Designing a nanobody against a plasmid stabilization protein

The target is a plasmid stabilization protein with this sequence: MIAYLTAEAESDLEQLGDYIAQDNPSRALSFVLELHDKCLSLADAPLGFPLVARFEHHGIRRRPHGNYLIFYRIDAERVNVVHILHGSMEYTHLLFEE

The starting binder is this nanobody, numbered sequentially along its chain: QLQLVESGGGLVQPGGSLRLSCEASGFISDYNDYGWYRQAPGKQRELVAFIGAYGLKLYADSVKGRFTISRDNAKNTVYLQMNSLRPEDTAIYYCATTLPGKSILNDPYTYWGKGTPVTVSS

Structure prediction before any mutation:
Amino acid sequence: MIAYLTAEAESDLEQLGDYIAQDNPSRALSFVLELHDKCLSLADAPLGFPLVARFEHHGIRRRPHGNYLIFYRIDAERVNVVHILHGSMEYTHLLFEE
Amino acid sequence: QLQLVESGGGLVQPGGSLRLSCEASGFISDYNDYGWYRQAPGKQRELVAFIGAYGLKLYADSVKGRFTISRDNAKNTVYLQMNSLRPEDTAIYYCATTLPGKSILNDPYTYWGKGTPVTVSS
């Protein structure tokens, strides 16, 4: 099983890296790479993190890393990382609104 | 098999520019991530720039604002535009990639080019 980041997840990483770099430029690179590696490692244990509470039927799981949350789903033979968002955001609106 | 060939290195004066190219061939996909690394004599190899499958771009603080990474999937080529070069940028520059789903920071899964030397000197 292989983990992939979506275009939205890569955009989220770039944006959070730019945000951190305003105050801590040397940490921005290392932290984004840590998050990227955490996304890839989801393939090792894709069921290892819980579904988003009260939205379990969407199949989206969340993995915390620092103040950020990695949102992913399992699609047949791959793990798809769909968003990486700050834990203070109203992410249910972003993830589950149609 | 997967191969990476770098080009565009050379001797340049401080303040000058170079454009490095990395052409990938063999078993490659649009999902590969790429990195440019450099190694100066007596120093450890360091990541200079990273580019993801969907255009995520990351830079070491020492080169941010001066270097730009880009990719052209139609040509399986990754570029590093290096502007405002300094003597401290003197190093052998390596292109790297990994299989989809593998970390470019994990040496056992990383494919490396042979490197292209860059010298910034008066």
């Amino acid at each position: 099983m292989i983990a992939y980041l979506t275009a939205e997840a890569e955009s989220d990483l770039e944006q959070l890296g730019d945000y951190i770099a305003q105050d801590n430029p040397s940490r921005a690179l290392s932290f984004v790479l840590e998050l990227h590696d955490k996304c890839l490692s989801l393939a090792d244990a894709p069921l290892g993190f819980p579904l988003v509470a009260r939205f379990e039927h969407h199949g989206i799981r969340r993995r915390p890393h620092g103040n950020y949350l990695i949102f992913y789903r399992i699609d047949a033979e791959r793990v798809n990382v769909v968003h990486i968002l700050h834990g203070s955001m109203e992410y249910t609106h972003l993830l589950f609104e149609e | 098999q997967l191969q990476l060939v770098e080009s565009g290195g050379g001797l340049v004066q401080p303040g000058g520019s170079l454009r490095l190219s990395c052409e990938a061939s063999g078993f490659i996909s649009d999902y590969n991530d790429y990195g440019w690394y450099r190694q100066a004599p007596g120093k450890q190899r360091e990541l200079v720039a990273f580019i993801g499958a969907y255009g995520l771009k990351l830079y070491a603080d020492s080169v941010k604002g001066r270097f730009t990474i880009s990719r052209d999937n139609a040509k399986n080529t990754v570029y590093l535009q290096m502007n405002s070069l300094r003597p401290e940028d003197t190093a052998i520059y390596y292109c790297a990639t990994t299989l989809p789903g593998k970390s470019i920071l994990n040496d056992p899964y990383t494919y490396w080019g042979k490197g292209t030397p860059v010298t910034v000197s008066s």

All structures and binding outcomes here are computed predictions rather than measurements.

The first trial is Pro108Gly, in the binder's CDR3, where the proline has no lasting contact with the target. Does this variant bind more tightly than the starting design?

Prediction: Yes, it binds more tightly, and it becomes the parent sequence. Glycine makes no lasting contact either, so contacts do not explain the gain. Removing the rigid proline may let the loop settle more comfortably.

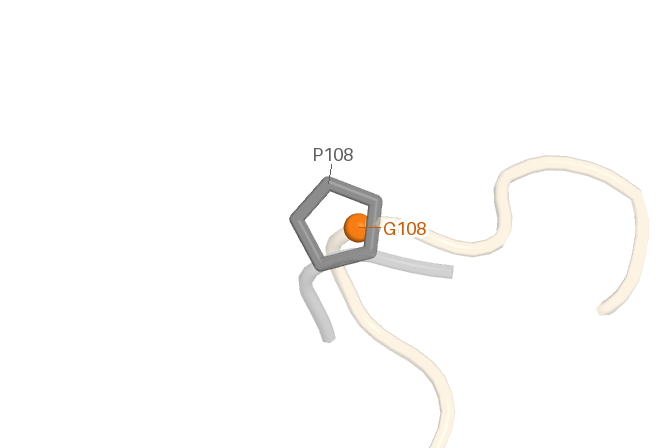
Pro108Gly, with the old side chain in gray and the new in orange; target residues, blue in close-ups, are too distant to appear here. Only one of the repeated predictions is pictured each time, with dashes for its possible hydrogen bonds; the text counts only contacts that most of the models share.

Binder Leu58, in CDR2, rests against Leu29, Val32 and Leu33 on a target helix. Which better describes Leu58Phe: a stronger binder than the parent sequence, or a weaker one?

Prediction: A weaker one. The ring keeps target Leu29 and Val32 and reaches Leu13 and Gly17, but gives up Leu33, which binder Leu47 now touches. Leucine's shape probably suits this hydrophobic patch better than a bulky ring does.

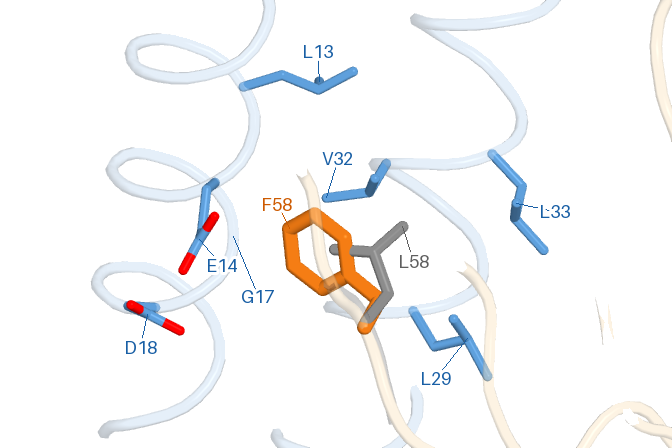
Leu58Phe among target Leu13, Gly17, Leu29, Val32 and Leu33.

Leu58Lys replaces the same leucine, beside target Leu29, Val32 and Leu33, with a flexible, positively charged side chain. True or false: this change would favor binding.

Prediction: False; it would strongly disfavor binding. The nanobody can no longer be placed reliably on the target, plausibly because burying a charge among hydrocarbon side chains is costly. Leu58 stays.

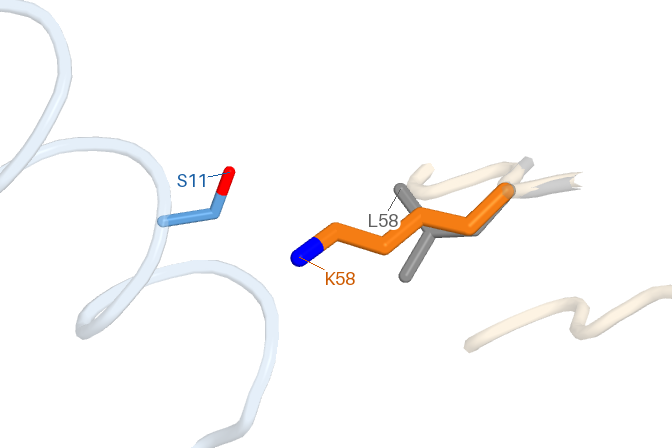
Leu58Lys near target Ser11, with the old binder superimposed on the new pose.

Binder Phe50, also in CDR2, only grazes target Leu33 and His36. Is the Phe50Ser variant worse at binding than the parent sequence?

Prediction: Yes, far worse, and no dependable binding arrangement emerges. Such light contacts hardly account for the loss. The ring may support neighboring binder residues in a way that a small, polar serine cannot.

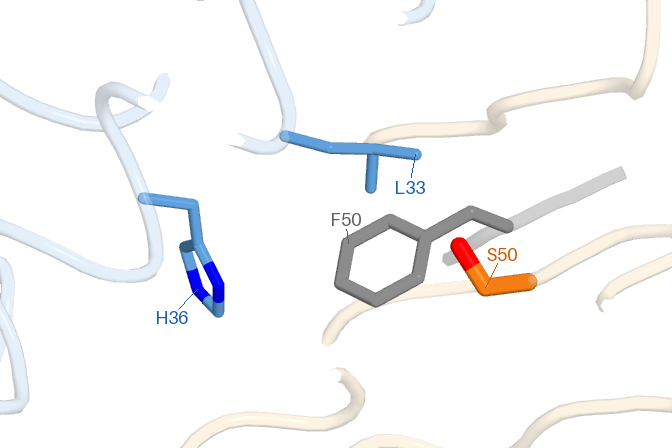
Phe50Ser beside target Leu33 and His36.

Binder Tyr54, in CDR2, lies against target Thr6, Ala7 and Glu10, and its backbone hydrogen-bonds to Glu10. Is there any binding penalty from Tyr54Thr?

Prediction: Yes, a penalty. Threonine keeps the backbone bond and adds its own hydrogen bond to Glu10, but loses the tyrosine's packing. Binder Ala53 also loses its backbone bond to Glu10, while binder Asp33 no longer sits near that like charge. The new bond and the eased repulsion apparently fail to repay the losses.

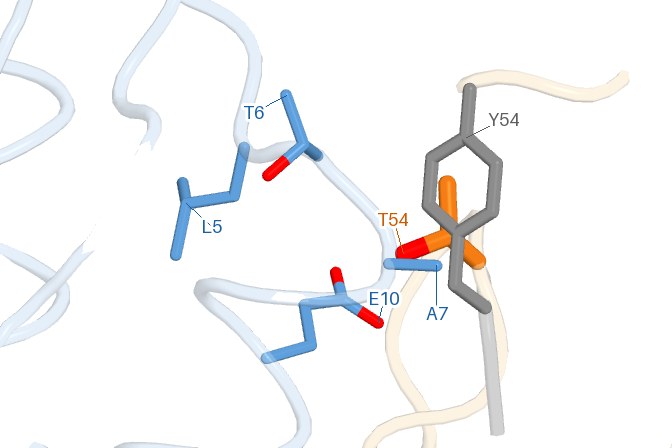
Tyr54Thr with target Leu5, Thr6, Ala7 and Glu10.

Tyr54Leu offers the same target residues, Thr6, Ala7 and Glu10, an aliphatic side chain in place of the ring. If it went into the binder, would the complex be more or less stable?

Prediction: Much less stable. Leucine touches Thr6 and Glu10 but misses Ala7, and the backbone bonds from binder positions 53 and 54 to Glu10 disappear. Binder Asp33 is again clear of Glu10, yet the loop's looser hold on that glutamate seems to matter more.

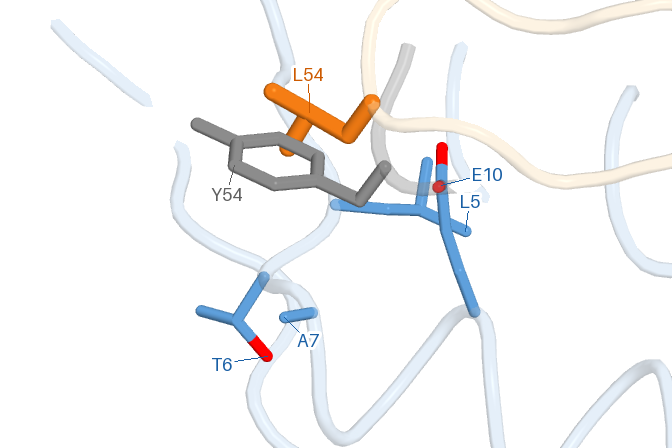
Tyr54Leu with target Leu5, Thr6, Ala7 and Glu10.

Binder Leu56, in CDR2, nestles against Glu10, Leu13 and Glu14 of a target helix, with a backbone hydrogen bond to Glu10. Does the Leu56Ile variant bind more tightly than the parent sequence?

Prediction: No; binding is far weaker. Isoleucine keeps all the same partners, so the contacts leave this unexplained. Branching next to the backbone may strain the loop or spoil the fit.

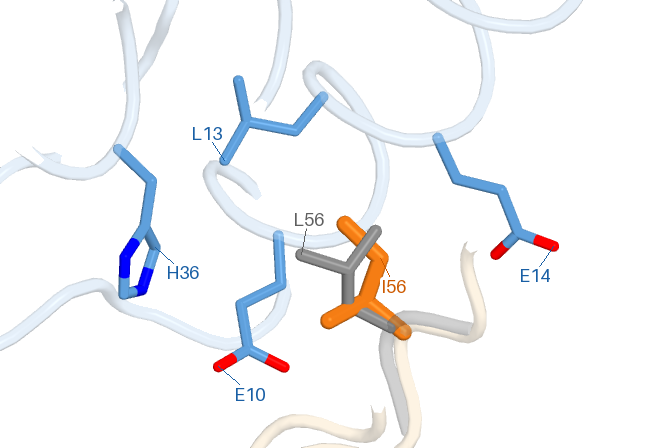
Leu56Ile with target Glu10, Leu13, Glu14 and His36.

In CDR1, binder Tyr31 leans on Tyr4 in a target strand. Is the Tyr31Glu variant a stronger binder than the parent sequence, or a weaker one?

Prediction: A stronger binder, and the change joins Pro108Gly in the parent sequence. Glutamate still lies against Tyr4 and forms a salt bridge with target Arg78, although binder Tyr54 loses touch with target Thr6. The new charge pairing is a plausible source of the gain.

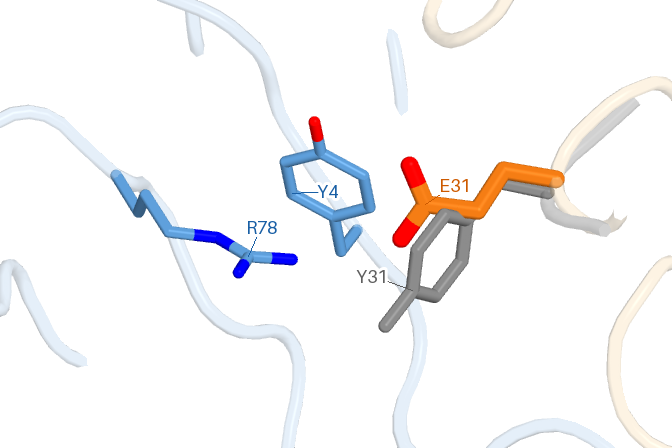
Tyr31Glu with target Tyr4 and Arg78.

Leu56Lys puts a positive charge where the binder's leucine meets target Leu13 and the acidic Glu10 and Glu14. True or false: relative to the parent sequence, this would favor binding.

Prediction: False; it would greatly disfavor binding, leaving no trustworthy pose. Nearby glutamates do not guarantee a home for lysine. This site probably presents a snug, nonpolar surface made of Leu13 and the glutamates' carbon stems.

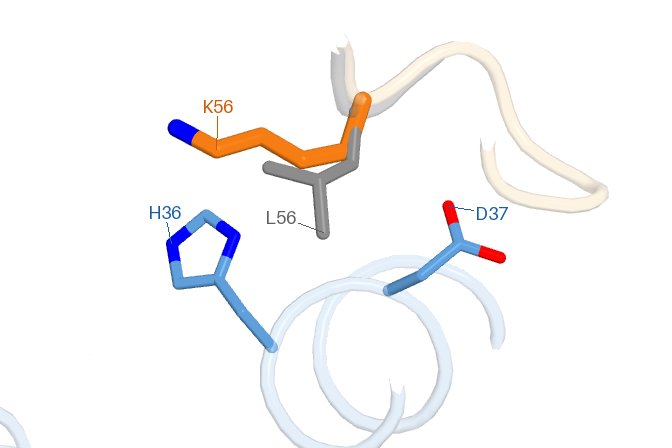
Leu56Lys near target His36 and Asp37, with the old binder superimposed on the new pose.

Binder Tyr54 now contacts target Ala7 and Glu10, and its backbone still bonds to Glu10. Is the Tyr54Lys variant worse at binding than the parent sequence?

Prediction: No, it's better, and the change is carried forward. Lysine preserves those interactions, regains target Thr6 and hydrogen-bonds to the backbone of target Leu5. Its long, unbranched chain seems able to cover Ala7, as tyrosine does and threonine and leucine do not, while delivering a polar tip to a new partner.

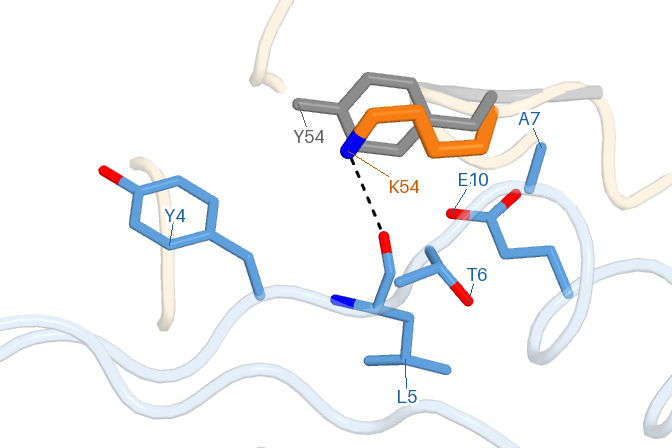
Tyr54Lys with target Tyr4, Leu5, Thr6, Ala7 and Glu10.

In this parent sequence, binder Phe50 sits against target Leu33. Does Phe50Val, which keeps the position hydrophobic, carry any binding penalty?

Prediction: Yes, a large one, with no well-defined complex. Since valine and serine both fare badly, the position likely needs the ring's size or shape as well as its hydrophobicity.

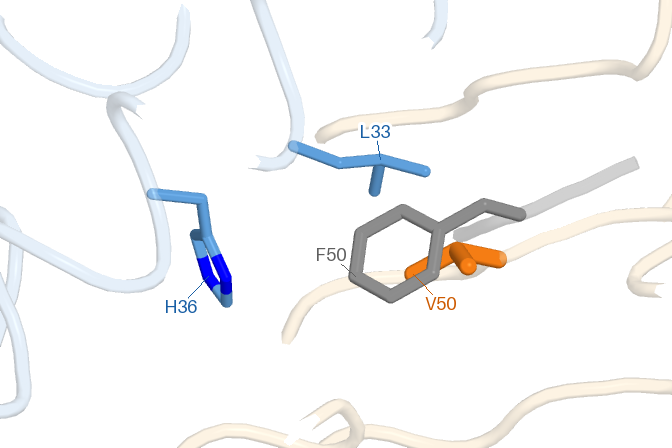
Phe50Val beside target Leu33 and His36.

Binder Gly52, in CDR2, makes only glancing contact with target Glu10. With Gly52His in the binder, would the complex be more or less stable?

Prediction: Far less stable, and the binder's placement becomes uncertain. Histidine may crowd the space where Glu10 meets the loop's backbone, or the loop may need a conformation that glycine adopts more easily.

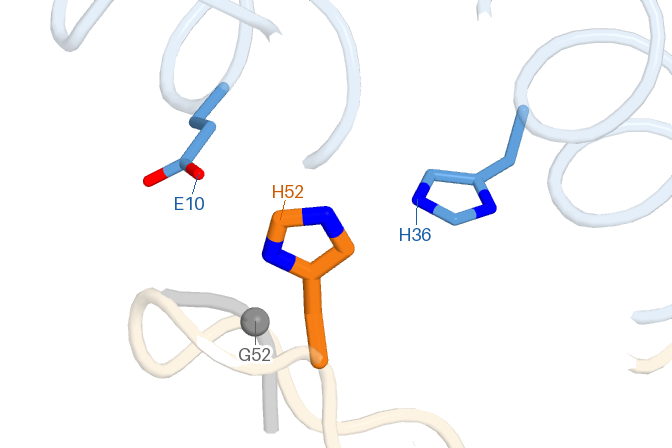
Gly52His with target Glu10 and His36.

Leu56Val shortens the binder side chain that lies against target Glu10, Leu13 and Glu14. Does this variant hold the target more tightly than the parent sequence?

Prediction: No; binding is much weaker. Valine retains Glu10 and Glu14, including the backbone bond to Glu10, but falls short of Leu13. Binder Lys57 loses its backbone bond to Glu14, and binder Leu47 and Leu58 part from target Leu29 and Leu33, respectively. Lost reach may contribute, but isoleucine reaches Leu13 and also suffers, which points to the branching they share next to the backbone.

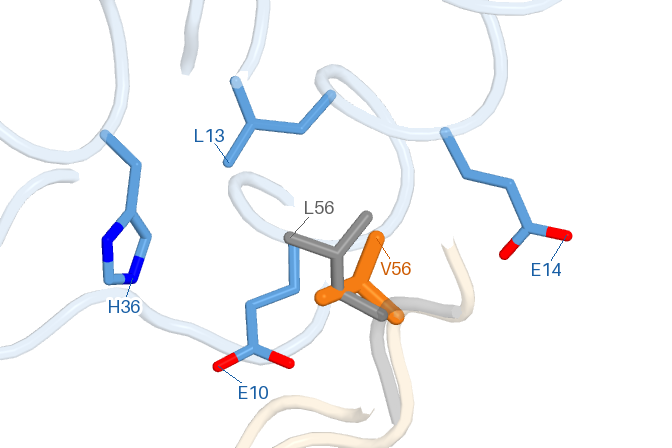
Leu56Val with target Glu10, Leu13, Glu14 and His36.

Binder Gly55, in CDR2, hydrogen-bonds to target Glu10 through its backbone. Which better describes Gly55Ala: a stronger binder or a weaker one?

Prediction: Neither; it binds about equally well, and the parent sequence keeps glycine. Alanine makes the same backbone bond, and its methyl group appears to be tolerated without finding a partner.

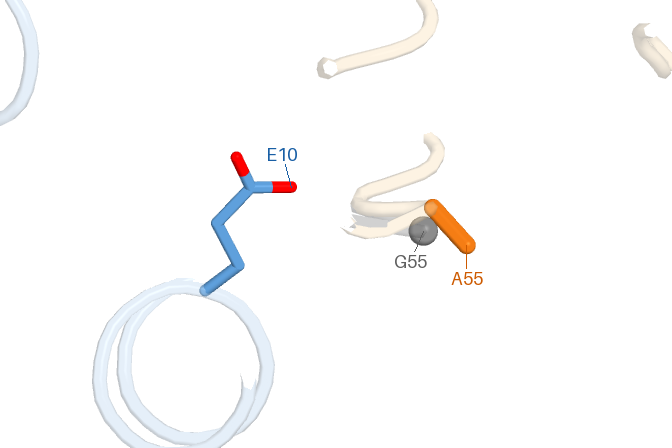
Gly55Ala beside target Glu10.

Binder Lys57, in CDR2, also uses its backbone, in this case to bond with target Glu14. True or false: Lys57Asn would favor binding.

Prediction: False; it would sharply disfavor binding. Asparagine has no persistent contact with the target, and binder Ser103 stops packing against target Asp37. A side chain can influence where its backbone lies, so the change may reshape the loop and shift the binder.

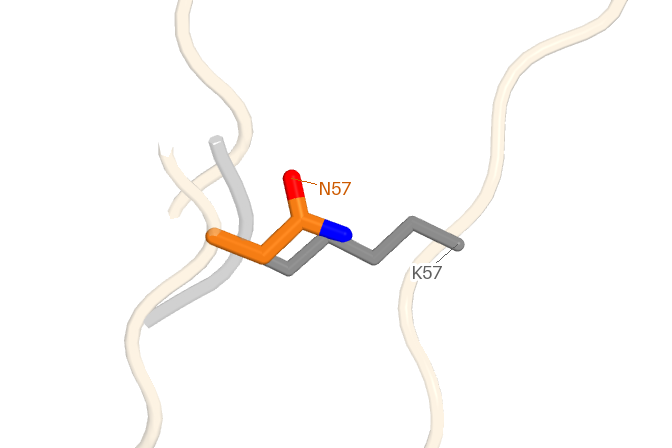
Lys57Asn, with the old binder superimposed on the new pose and no target residue near enough to draw.

In CDR3, binder Ser103 both touches target Asp37 and hydrogen-bonds to it. Is the Ser103Tyr variant worse at binding than the parent sequence?

Prediction: Yes, worse. Tyrosine stays against Asp37 but loses the hydrogen bond, probably because its hydroxyl sits too far from the backbone to take the place of serine's.

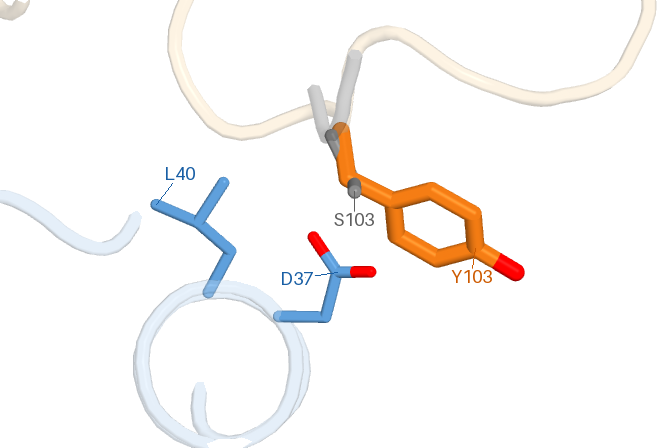
Ser103Tyr with target Asp37 and Leu40.

Leu56Asn puts a polar amide of similar shape where the binder's leucine contacts target Glu10, Leu13 and Glu14. Any binding penalty?

Prediction: Yes, a severe one, and no convincing bound arrangement is found. Asparagine branches at the same point as leucine, which suggests that this site needs nonpolar character as well as shape.

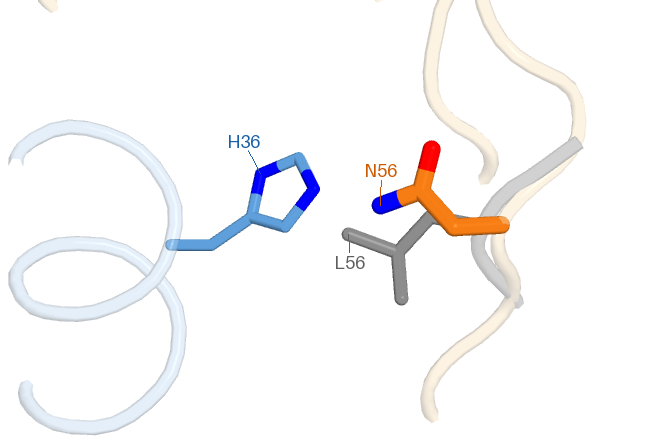
Leu56Asn near target His36, with the old binder superimposed on the new pose.

The best design is Tyr31Glu + Tyr54Lys + Pro108Gly, which has a confidently modelled interface and is predicted to bind far better than the start: QLQLVESGGGLVQPGGSLRLSCEASGFISDENDYGWYRQAPGKQRELVAFIGAKGLKLYADSVKGRFTISRDNAKNTVYLQMNSLRPEDTAIYYCATTLPGKSILNDGYTYWGKGTPVTVSS

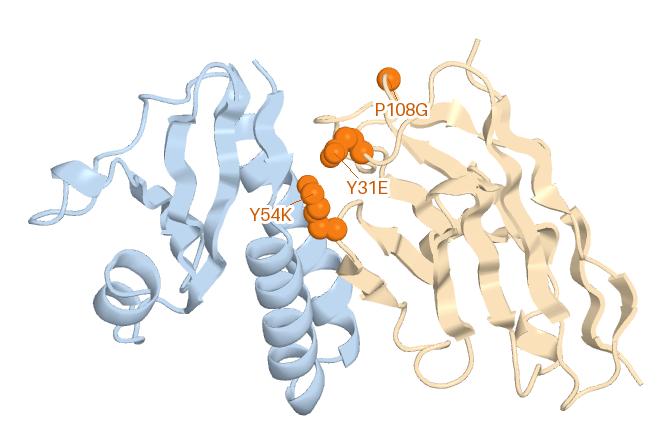
The whole final complex, with the target in pale blue, the binder in pale orange and the changes Tyr31Glu + Tyr54Lys + Pro108Gly as orange spheres.

What, then, does this target want from a binder? The predictions favor an interface carried by CDR2, whose backbone bonds to target Glu10 through positions 54, 55 and 56, and to target Glu14 through Lys57. They favor glycine at binder position 52, glycine or alanine at 55, and a long lysine at 54 that covers target Thr6 and Ala7 and reaches the Leu5 backbone. The hydrophobic contacts are best served by binder Leu56 against target Leu13, binder Leu58 against target Leu29, Val32 and Leu33, and the binder's Phe50 ring beside target Leu33.

Around that core, the predictions favor a short hydrogen-bonding serine at binder position 103 for target Asp37, glycine over proline at 108, and glutamate at 31 against target Tyr4. Glu31's salt bridge to target Arg78 is absent from the final model, so its role is uncertain, while binder Lys64 pairs with target Asp18 there. The predictions argue against shrinking binder Phe50, putting a bulky residue at 52, 58 or 103, placing threonine or leucine at 54 or asparagine at 57, and introducing lysine at 56 or 58. At position 56, even leucine's close relatives are predicted to bind far more weakly.